# Fitting a nanobody to a Bacteroides DUF4248 protein

How can a binder grip a surface that is partly oily and partly polar? The site on this DUF4248 domain-containing protein from Bacteroides mixes aromatic and aliphatic side chains with charges and exposed backbone. A nanobody's three binding loops, CDR1 to CDR3, must cover the nonpolar patches without stranding polar groups away from water.

Target sequence: MENHCIEEPFVIRSYSKSELAHLYNPDMPIVPAMRKMRYWISRNPDLHKAMYQAAESPGDHRYTRRQVRLIVNTLGEP

Starting nanobody: EVQLVESGGGLVQPGGSLRLSCAASGGSIEFSGVGWFRQAPGKEREFVAAIQVLLGRTAYADSVKGRFTISADNSKNTAYLQMNSLKPEDTAVYYCAKRRLDGSYDWGQGTLVTVSS

The predicted pose of the binder on its target:
């Protein structure tokens, strides 16, 4: 398993929640990976508050580009 | 707004060691990354090391890998930089930094490290 992606740098854009969770935890099954993402976000109250504004909700199946930017600023790139 | 206070700088001989501390207040270091940058006279501020405590991840500049170790003590809300095998090239003002949601940083005031015979 390679430690970096030579062909594809991480890009700030919208991702499905499962897709982004896999990028952060590639060796974990999808359901636990998504649970860990929710845990990481919930542990940072400022991030959690900023993530869910206006038409954005925890029930959405995708993160918007704005949300991905917030996550990366807080957690670092996958 | 998080306040960061660095300490532990000083004068040390080549090959020596120092441990820098970064005490944070007004926000927890557990939930977002905290790290160290340095700036030598006449040079741009450069990344040294960072830790993301919640994820258990660390990153180091190539120039310090194997010599410097970053760690954190959440109970003291403090990050540490253990600097071993110091070289004259490590002479700089070392700044602690914590990343904000908008991608900017909260900075400390800096602590001077001088490596000289």
């Amino acid at each position: 398993m390679e430690n970096h992606c030579i062909e594809e740098p991480f890009v700030i854009r919208s991702y499905s929640k499962s897709e982004l969770a896999h990028l952060y935890n590639p060796d974990m099954p999808i359901v636990p990976a998504m649970r860990k993402m929710r845990y990481w976000i919930s542990r940072n109250p400022d991030l959690h508050k900023a993530m869910y504004q206006a038409a954005e909700s925890p029930g959405d199946h995708r993160y918007t580009r704005r949300q991905v930017r917030l996550i990366v600023n807080t957690l670092g790139e996958p | 707004e998080v306040q960061l206070v660095e300490s532990g700088g000083g004068l040390v001989q080549p090959g020596g060691s120092l441990r820098l501390s970064c005490a944070a207040s007004g926000g927890s270091i557990e939930f977002s990354g905290v790290g160290w940058f340095r700036q030598a006279p006449g040079k741009e501020r450069e990344f040294v090391a960072a830790i993301q405590v919640l994820l258990g991840r660390t990153a180091y500049a190539d120039s310090v890998k194997g010599r410097f170790t970053i760690s954190a003590d959440n109970s003291k809300n403090t990050a540490y930089l253990q600097m071993n095998s110091l070289k004259p090239e490590d002479t700089a003002v070392y700044y602690c930094a914590k990343r904000r949601l908008d991608g900017s940083y909260d900075w400390g005031q800096g602590t001077l490290v001088t490596v000289s015979s």

All structures here are models, and all outcomes are computed, not measured. Numbering runs sequentially along each chain, without an antibody scheme.

Initially, binder F31 lies against target R43, N44 and P45, and binder E30 forms a salt bridge with R43. Binder L54 and L55 cover target W40, while binder L101 meets target D46 and L47. Every replacement is in the binder, and each variant is compared with the baseline, the best design so far.

## Q52→F

What does Q52→F do in CDR2?

Prediction: The effect is positive. Glutamine hydrogen-bonds to the backbone of target T74 and touches L75. Phenylalanine gives up that bond but lies across T74, L75 and G76, suggesting that broad nonpolar contact is worth more here. Binder F31 loses its backbone bond to target N44. This variant becomes the baseline.

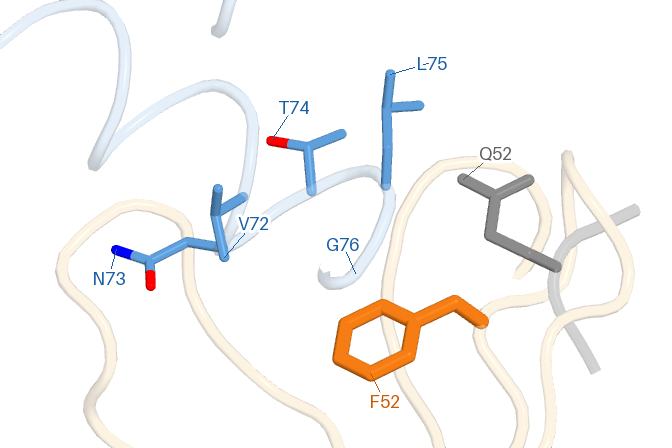
Q52→F beside target T74, L75 and G76, with the old side chain gray, the new one orange and target residues blue. Throughout, dashed lines are the polar contacts of just the one model drawn; some don't hold up in repeat predictions, and the text doesn't count them.

## S28→T, G33→R and R57→K

How do S28→T and G33→R in CDR1 fare with R57→K in CDR2?

Prediction: The score is essentially unchanged, so the baseline stays. T28 grazes target R43, R33 grazes N73 and T74, and K57 bonds to the backbone of E77 and P78. Binder F31 regains its bond to target N44, but E30 loses its salt bridge and CDR3 loses hydrogen bonds to target N73. Gains and losses may cancel.

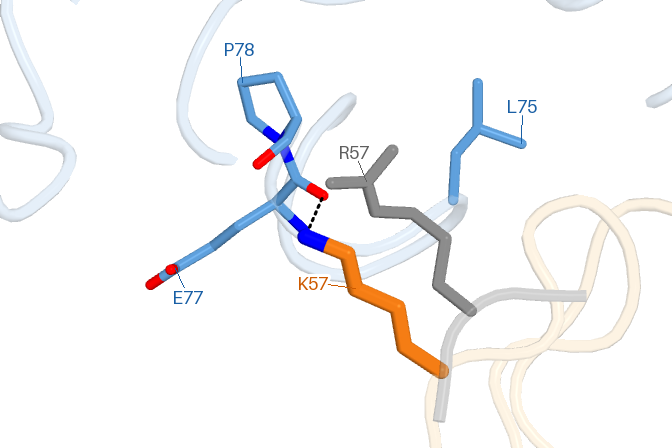
R57→K near target L75, E77 and P78.

## F52→A and R57→K

What follows from F52→A with R57→K?

Prediction: Binding is weaker in the model. Alanine only brushes target L75 and G76, where the ring made full contact. K57 bonds to the backbone of target P78 instead of E77. Since K57 also appears in the previous, neutral variant, the missing ring is the likelier cause.

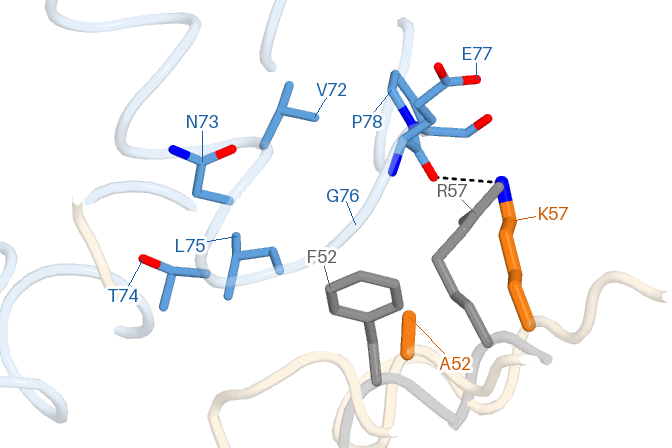
F52→A and R57→K along target V72 to P78.

## S28→T, G33→R and G103→D

What if S28→T and G33→R accompany G103→D in CDR3?

Prediction: The combination is superior by the score. Neither T28 nor D103 holds a steady target contact, and R33 only skims target N73 and T74. Elsewhere, binder F31 gains target W40 and its backbone bond to N44, and binder L54 reaches target L75, though E30 loses its salt bridge. The loops may settle differently, but no single replacement can take the credit. All three join F52 in the baseline.

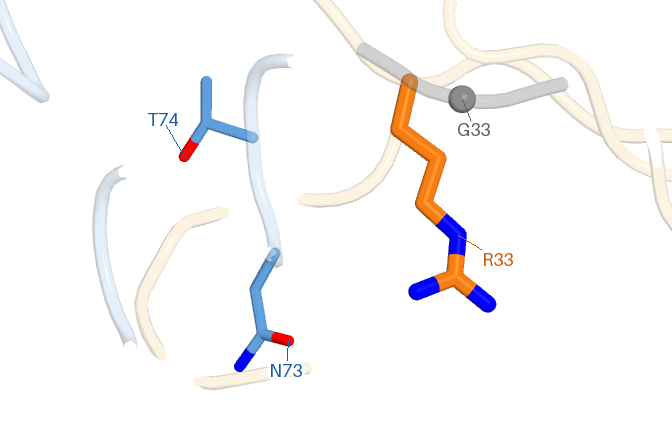
G33→R beside target N73 and T74.

## F31→I and F52→D

How does the interface respond to F31→I and F52→D?

Prediction: The effect is strongly negative. I31 keeps the ring's partners, target W40, R43 and N44, and adds T74 and L75. D52 retains L75 and G76 but loses N73 and T74, while binder L55 leaves target W40. A carboxylate against leucine and backbone is plausibly costly to strip of water, although either replacement could contribute.

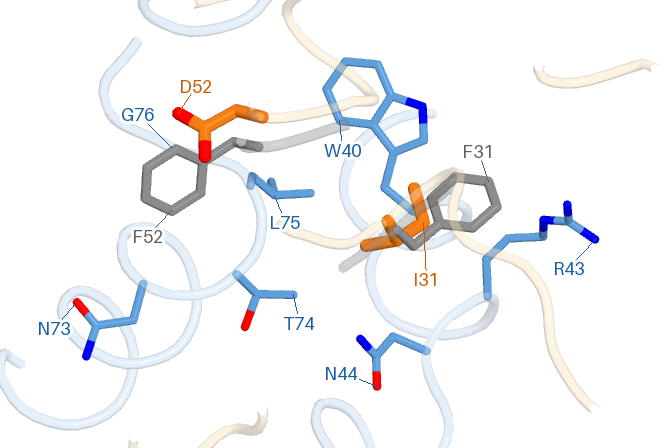
F31→I and F52→D near target W40, R43, T74 and L75.

## R99→K

Does R99→K in CDR3 matter?

Prediction: It is tolerated, with no clear change, and is not kept. Neither side chain holds a steady target contact on this baseline, and both are positive, so there is probably little to disturb.

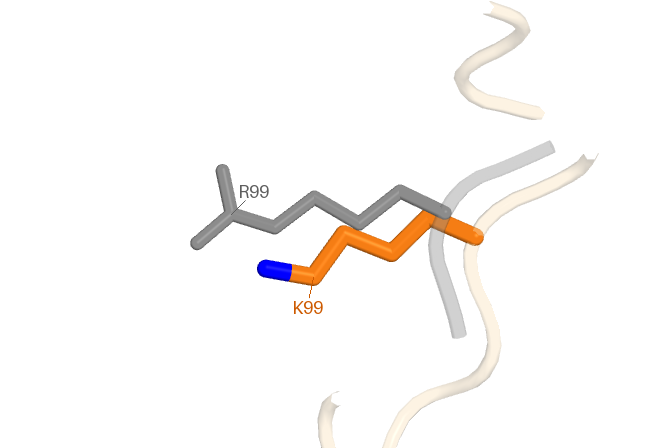
R99→K, with no target residue close enough to be drawn.

## F31→G and R57→H

What happens with F31→G and R57→H?

Prediction: The pair is severely damaging, and the model cannot place the binder reliably. Glycine removes the ring that rests on target W40 and R43. Histidine is shorter than arginine and may not reach the backbone of target E77 and P78. Their shares of the loss cannot be separated here.

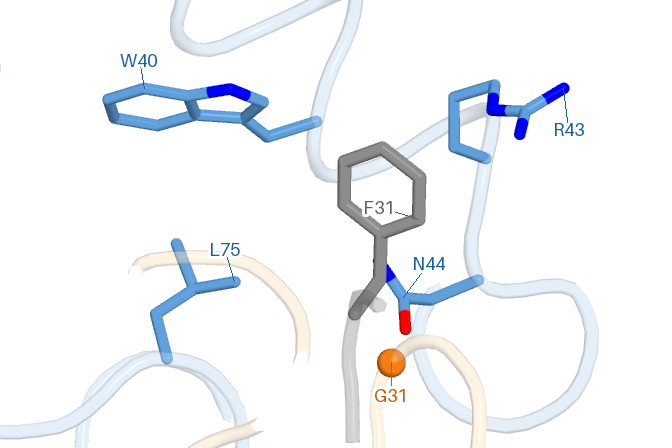
F31→G near target W40, R43 and N44.

## F31→L

Can F31→L stand in for the ring?

Prediction: Binding is expected to be weaker. Leucine keeps target W40, R43 and the backbone bond to N44, and adds contact with L75, but binder L55 loses W40. A flat aromatic face may suit the tryptophan and arginine better than a branched chain does, even when the latter touches more residues.

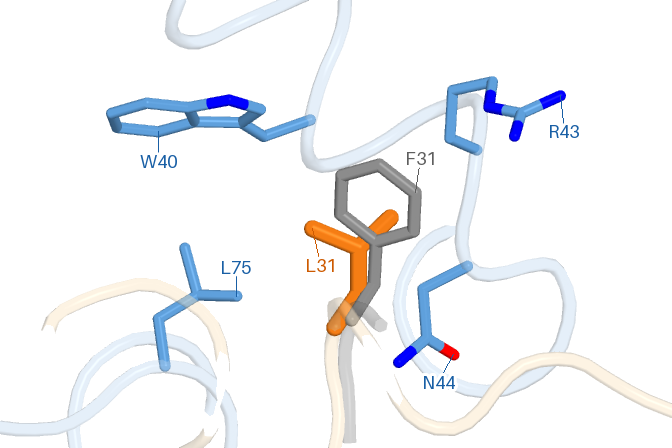
F31→L among target W40, R43, N44 and L75.

## S32→P, L54→M and L101→F

What comes of S32→P, L54→M and L101→F, one in each loop?

Prediction: The variant is far inferior by the score, with no dependable binding position. In the baseline, S32 skims target N44 and T74, L54 covers W40 and L75, and L101 meets D46 and L47. Proline could distort CDR1, or the other side chains could fit poorly, but the cause is unresolved.

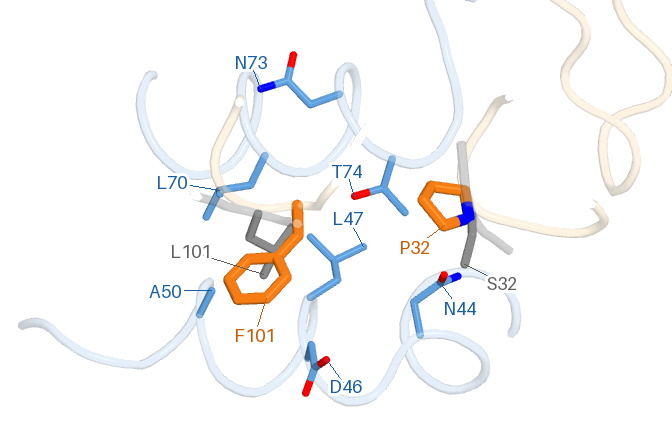
S32→P and L101→F near target N44, D46, L47 and T74.

## F52→L and L101→F

How does F52→L work with L101→F?

Prediction: Modelled binding is much weaker, and the arrangement of the complex is uncertain. Leucine offers less surface to target N73 through G76 than the ring does, while F101 brings extra bulk toward target D46 and L47. Preserving hydrophobic character appears insufficient in at least one of these places.

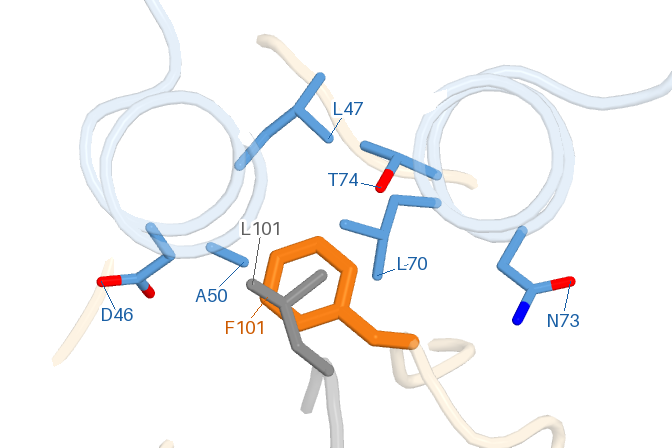
L101→F near target D46, L47 and A50.

## F31→Y, R33→Y and R57→T

What is the effect of F31→Y, R33→Y and R57→T?

Prediction: It is sharply negative. Y31 reproduces the phenylalanine's contacts, and Y33 skims target N73 and T74 as arginine did. T57, however, loses the backbone bonds to target E77 and P78 and only grazes E77. That is the most visible suspect, though binder F52 also loses target N73.

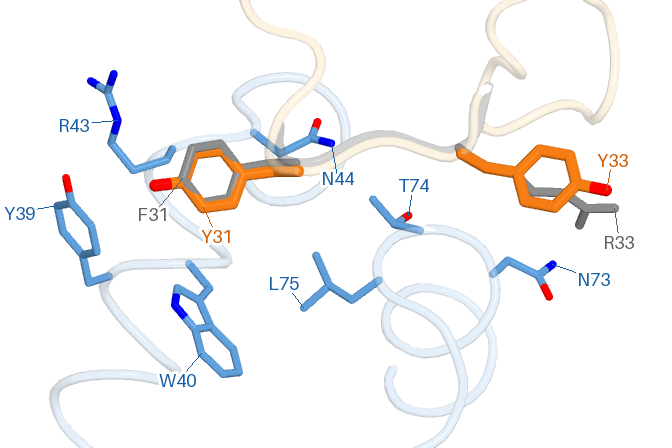
F31→Y and R33→Y near target W40, R43, N73 and T74.

## L55→F, R57→S and L101→Y

How do L55→F, R57→S and L101→Y fare together?

Prediction: They are highly damaging, leaving no trustworthy model of the complex. Rings replace the leucines that meet target Y24 and W40 on one side and D46 and L47 on the other. Serine is probably too short for the arginine's backbone bonds. Crowding, lost bonds or both could be responsible.

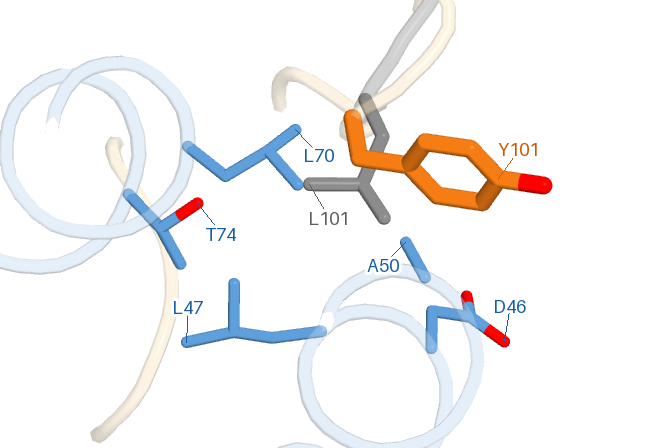
L101→Y, laid onto the baseline's pose, near target D46, L47 and A50.

## L55→I and R57→T

What do L55→I and R57→T do to CDR2?

Prediction: Computed binding is far weaker. Isoleucine keeps target Y24 but trades W40 for G76, and threonine has no steady contact. Binder F52 again loses target N73. Both variants containing T57 fare badly, consistent with a need for a long hydrogen-bond donor, though neither isolates it.

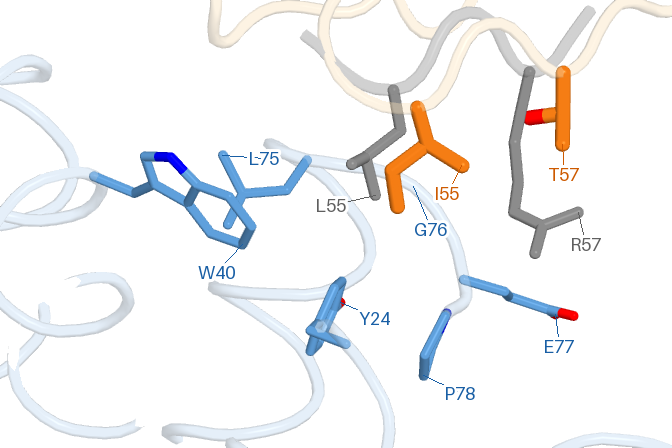
L55→I and R57→T near target Y24, W40, E77 and P78.

## F31→G

What does F31→G do alone?

Prediction: The effect is heavily negative, and the binder's placement becomes unreliable. Glycine could still make the backbone bond to target N44, but has no side chain for W40 and R43 and may loosen the loop. This replacement is enough to explain the earlier loss with H57, leaving histidine's own effect unknown.

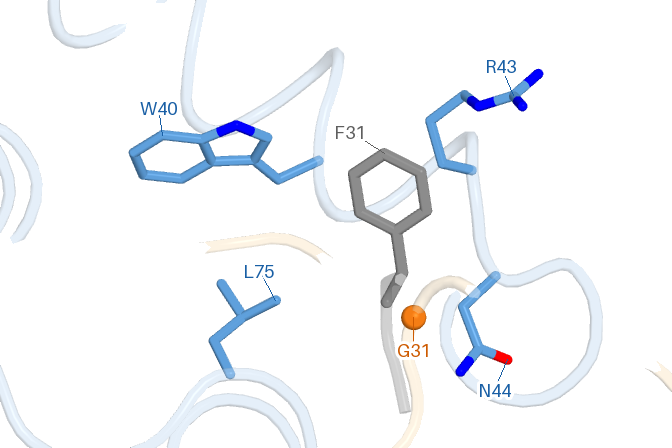
F31→G beside target W40, R43, N44 and L75.

## L55→Y

How does L55→Y fare alone?

Prediction: It scores far below the baseline, and no convincing complex emerges. Leucine touches both target Y24 and W40. Aromatic neighbours might seem to invite another ring, but tyrosine's length, flat shape or hydroxyl may not fit this space.

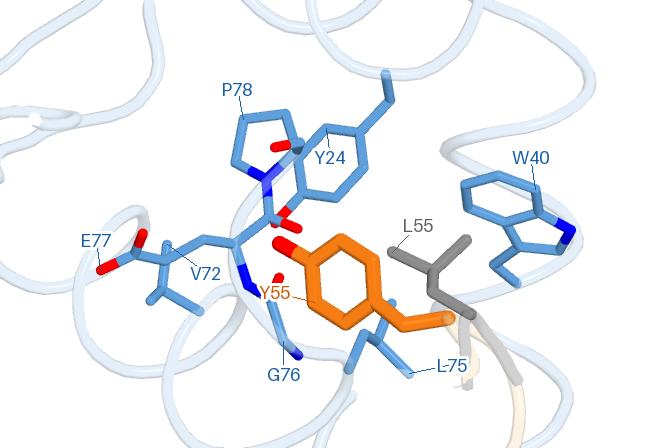
L55→Y, laid onto the baseline's pose, near target Y24, W40 and L75.

## S32→R, L55→Q and L101→F

What results from S32→R, L55→Q and L101→F?

Prediction: Expected binding is much weaker, with the binder's position unresolved. Arginine adds bulk near target N44 and T74, and glutamine brings a polar amide to Y24 and W40. Every variant with a ring at binder position 101 has fared badly, but always alongside other replacements.

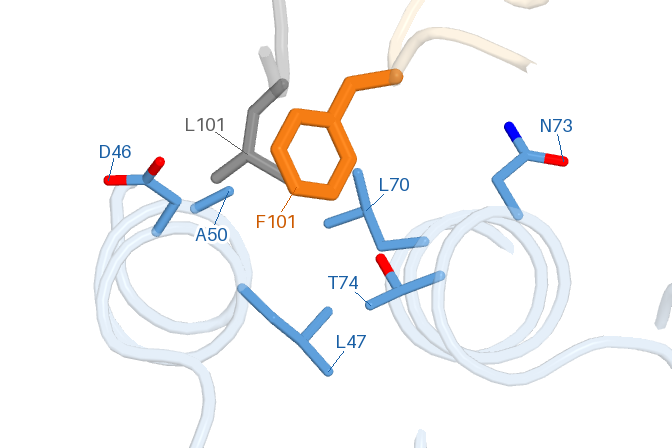
L101→F beside target D46, L47 and L70.

## F31→Y

What about F31→Y by itself?

Prediction: The replacement is tolerated, scoring about level, so F31 stays. Tyrosine preserves contact with target W40 and R43 and the backbone bond to N44. Together with the leucine and glycine results, this suggests that the ring is what matters. It also points to Y33 or T57 in the earlier triple replacement.

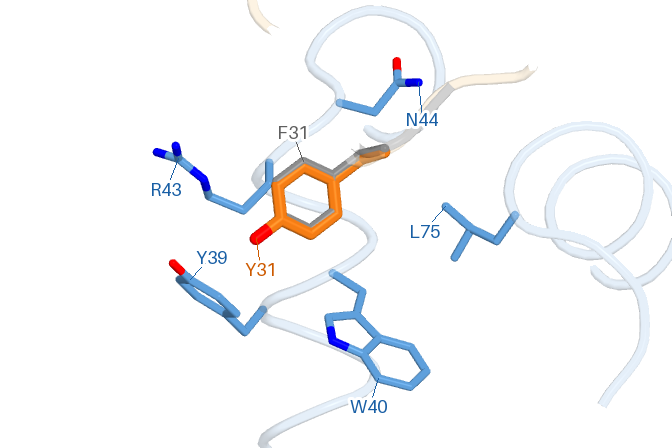
F31→Y among target Y39, W40, R43 and N44.

## F31→G, R33→K and L55→V

What happens when F31→G joins R33→K and L55→V?

Prediction: The variant is greatly inferior by the score and has no reliable bound arrangement. Binder positions 31 and 55, both contacts for target W40, shrink at once. G31 alone causes a large loss, so little can be learned about K33 or V55.

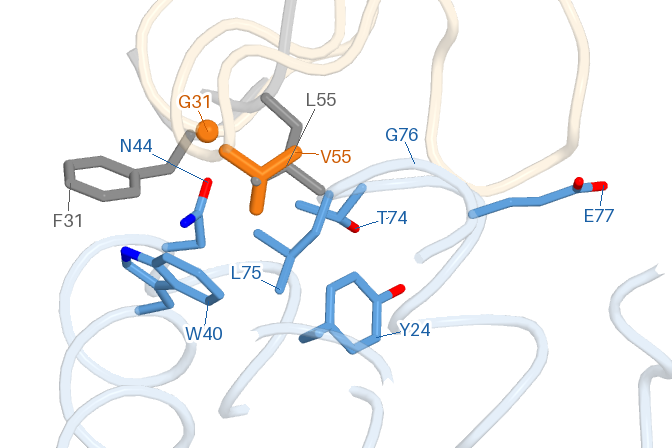
F31→G and L55→V near target Y24, W40 and N44.

## R99→K and L101→D

What do R99→K and L101→D do to CDR3?

Prediction: The pair is strongly advantageous and becomes the baseline. K99 brushes target N73, while D101 gives up the leucine's contacts with D46 and L47 and only grazes A50. In CDR1, F31 gains target Y39, S32 hydrogen-bonds to N44, and R33 bonds to the backbone of N73. Binder L54 loses target L75, and L55 loses W40.

Because K99 alone is neutral, D101 is the likelier driver, though the two may cooperate. Its own contacts do not explain the gain; a small, water-friendly side chain may let the loops seat differently.

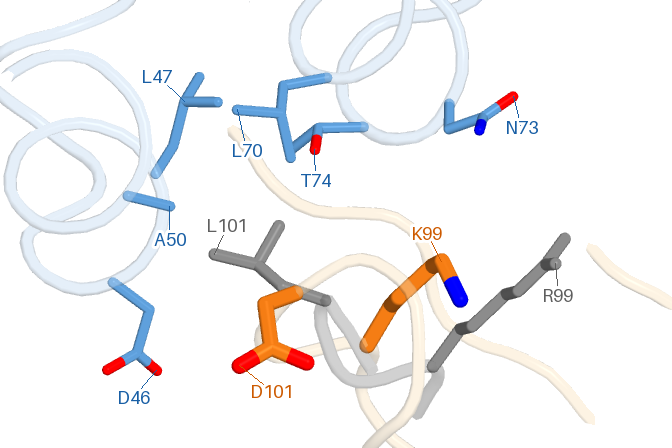
R99→K and L101→D near target D46, L47, A50 and N73.

## The resulting design

This last variant is the best overall. It carries S28→T, G33→R, Q52→F, R99→K, L101→D and G103→D, has a confidently modelled interface, and is predicted to bind far more strongly than the starting nanobody.

Final sequence: EVQLVESGGGLVQPGGSLRLSCAASGGTIEFSRVGWFRQAPGKEREFVAAIFVLLGRTAYADSVKGRFTISADNSKNTAYLQMNSLKPEDTAVYYCAKKRDDDSYDWGQGTLVTVSS

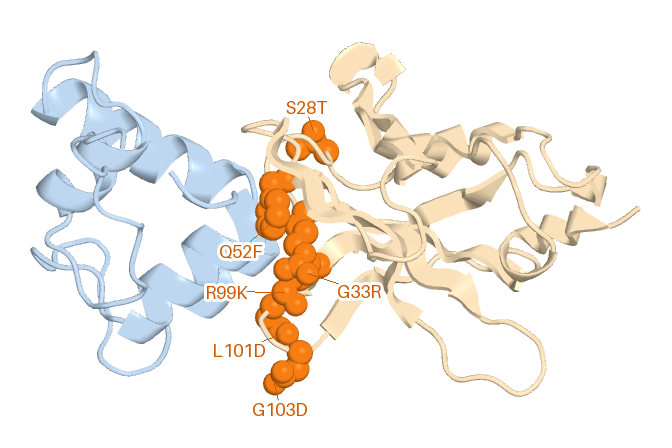
The whole final complex, with the target pale blue, the binder pale orange and side chains that differ from the start as orange spheres.

## What does this target want from a binder?

The predictions favor an aromatic ring at binder position 31, against target Y39, W40 and R43, and phenylalanine at 52, across target N73 to G76. The best design keeps leucines at 54 and 55 for target W40 and Y24, respectively.

Around this core, the models favor polar contacts. Binder S32 bonds to target N44, and R33 to the backbone of N73 and T74. Position 57 seems to need a long, positive donor, arginine or perhaps lysine, for the backbone of target E77 and P78.

In the final CDR3, binder K98 and R100 form salt bridges with target D46, and binder D102 pairs with target R69, although binder D106 sits near the like-charged D46. At 101, aspartate is favored over leucine when accompanied by K99.

The clearest things to avoid are glycine or leucine at 31 and tyrosine at 55. Variants with smaller residues at 52, short ones at 57 or rings at 101 also score poorly, but that evidence comes only from combinations.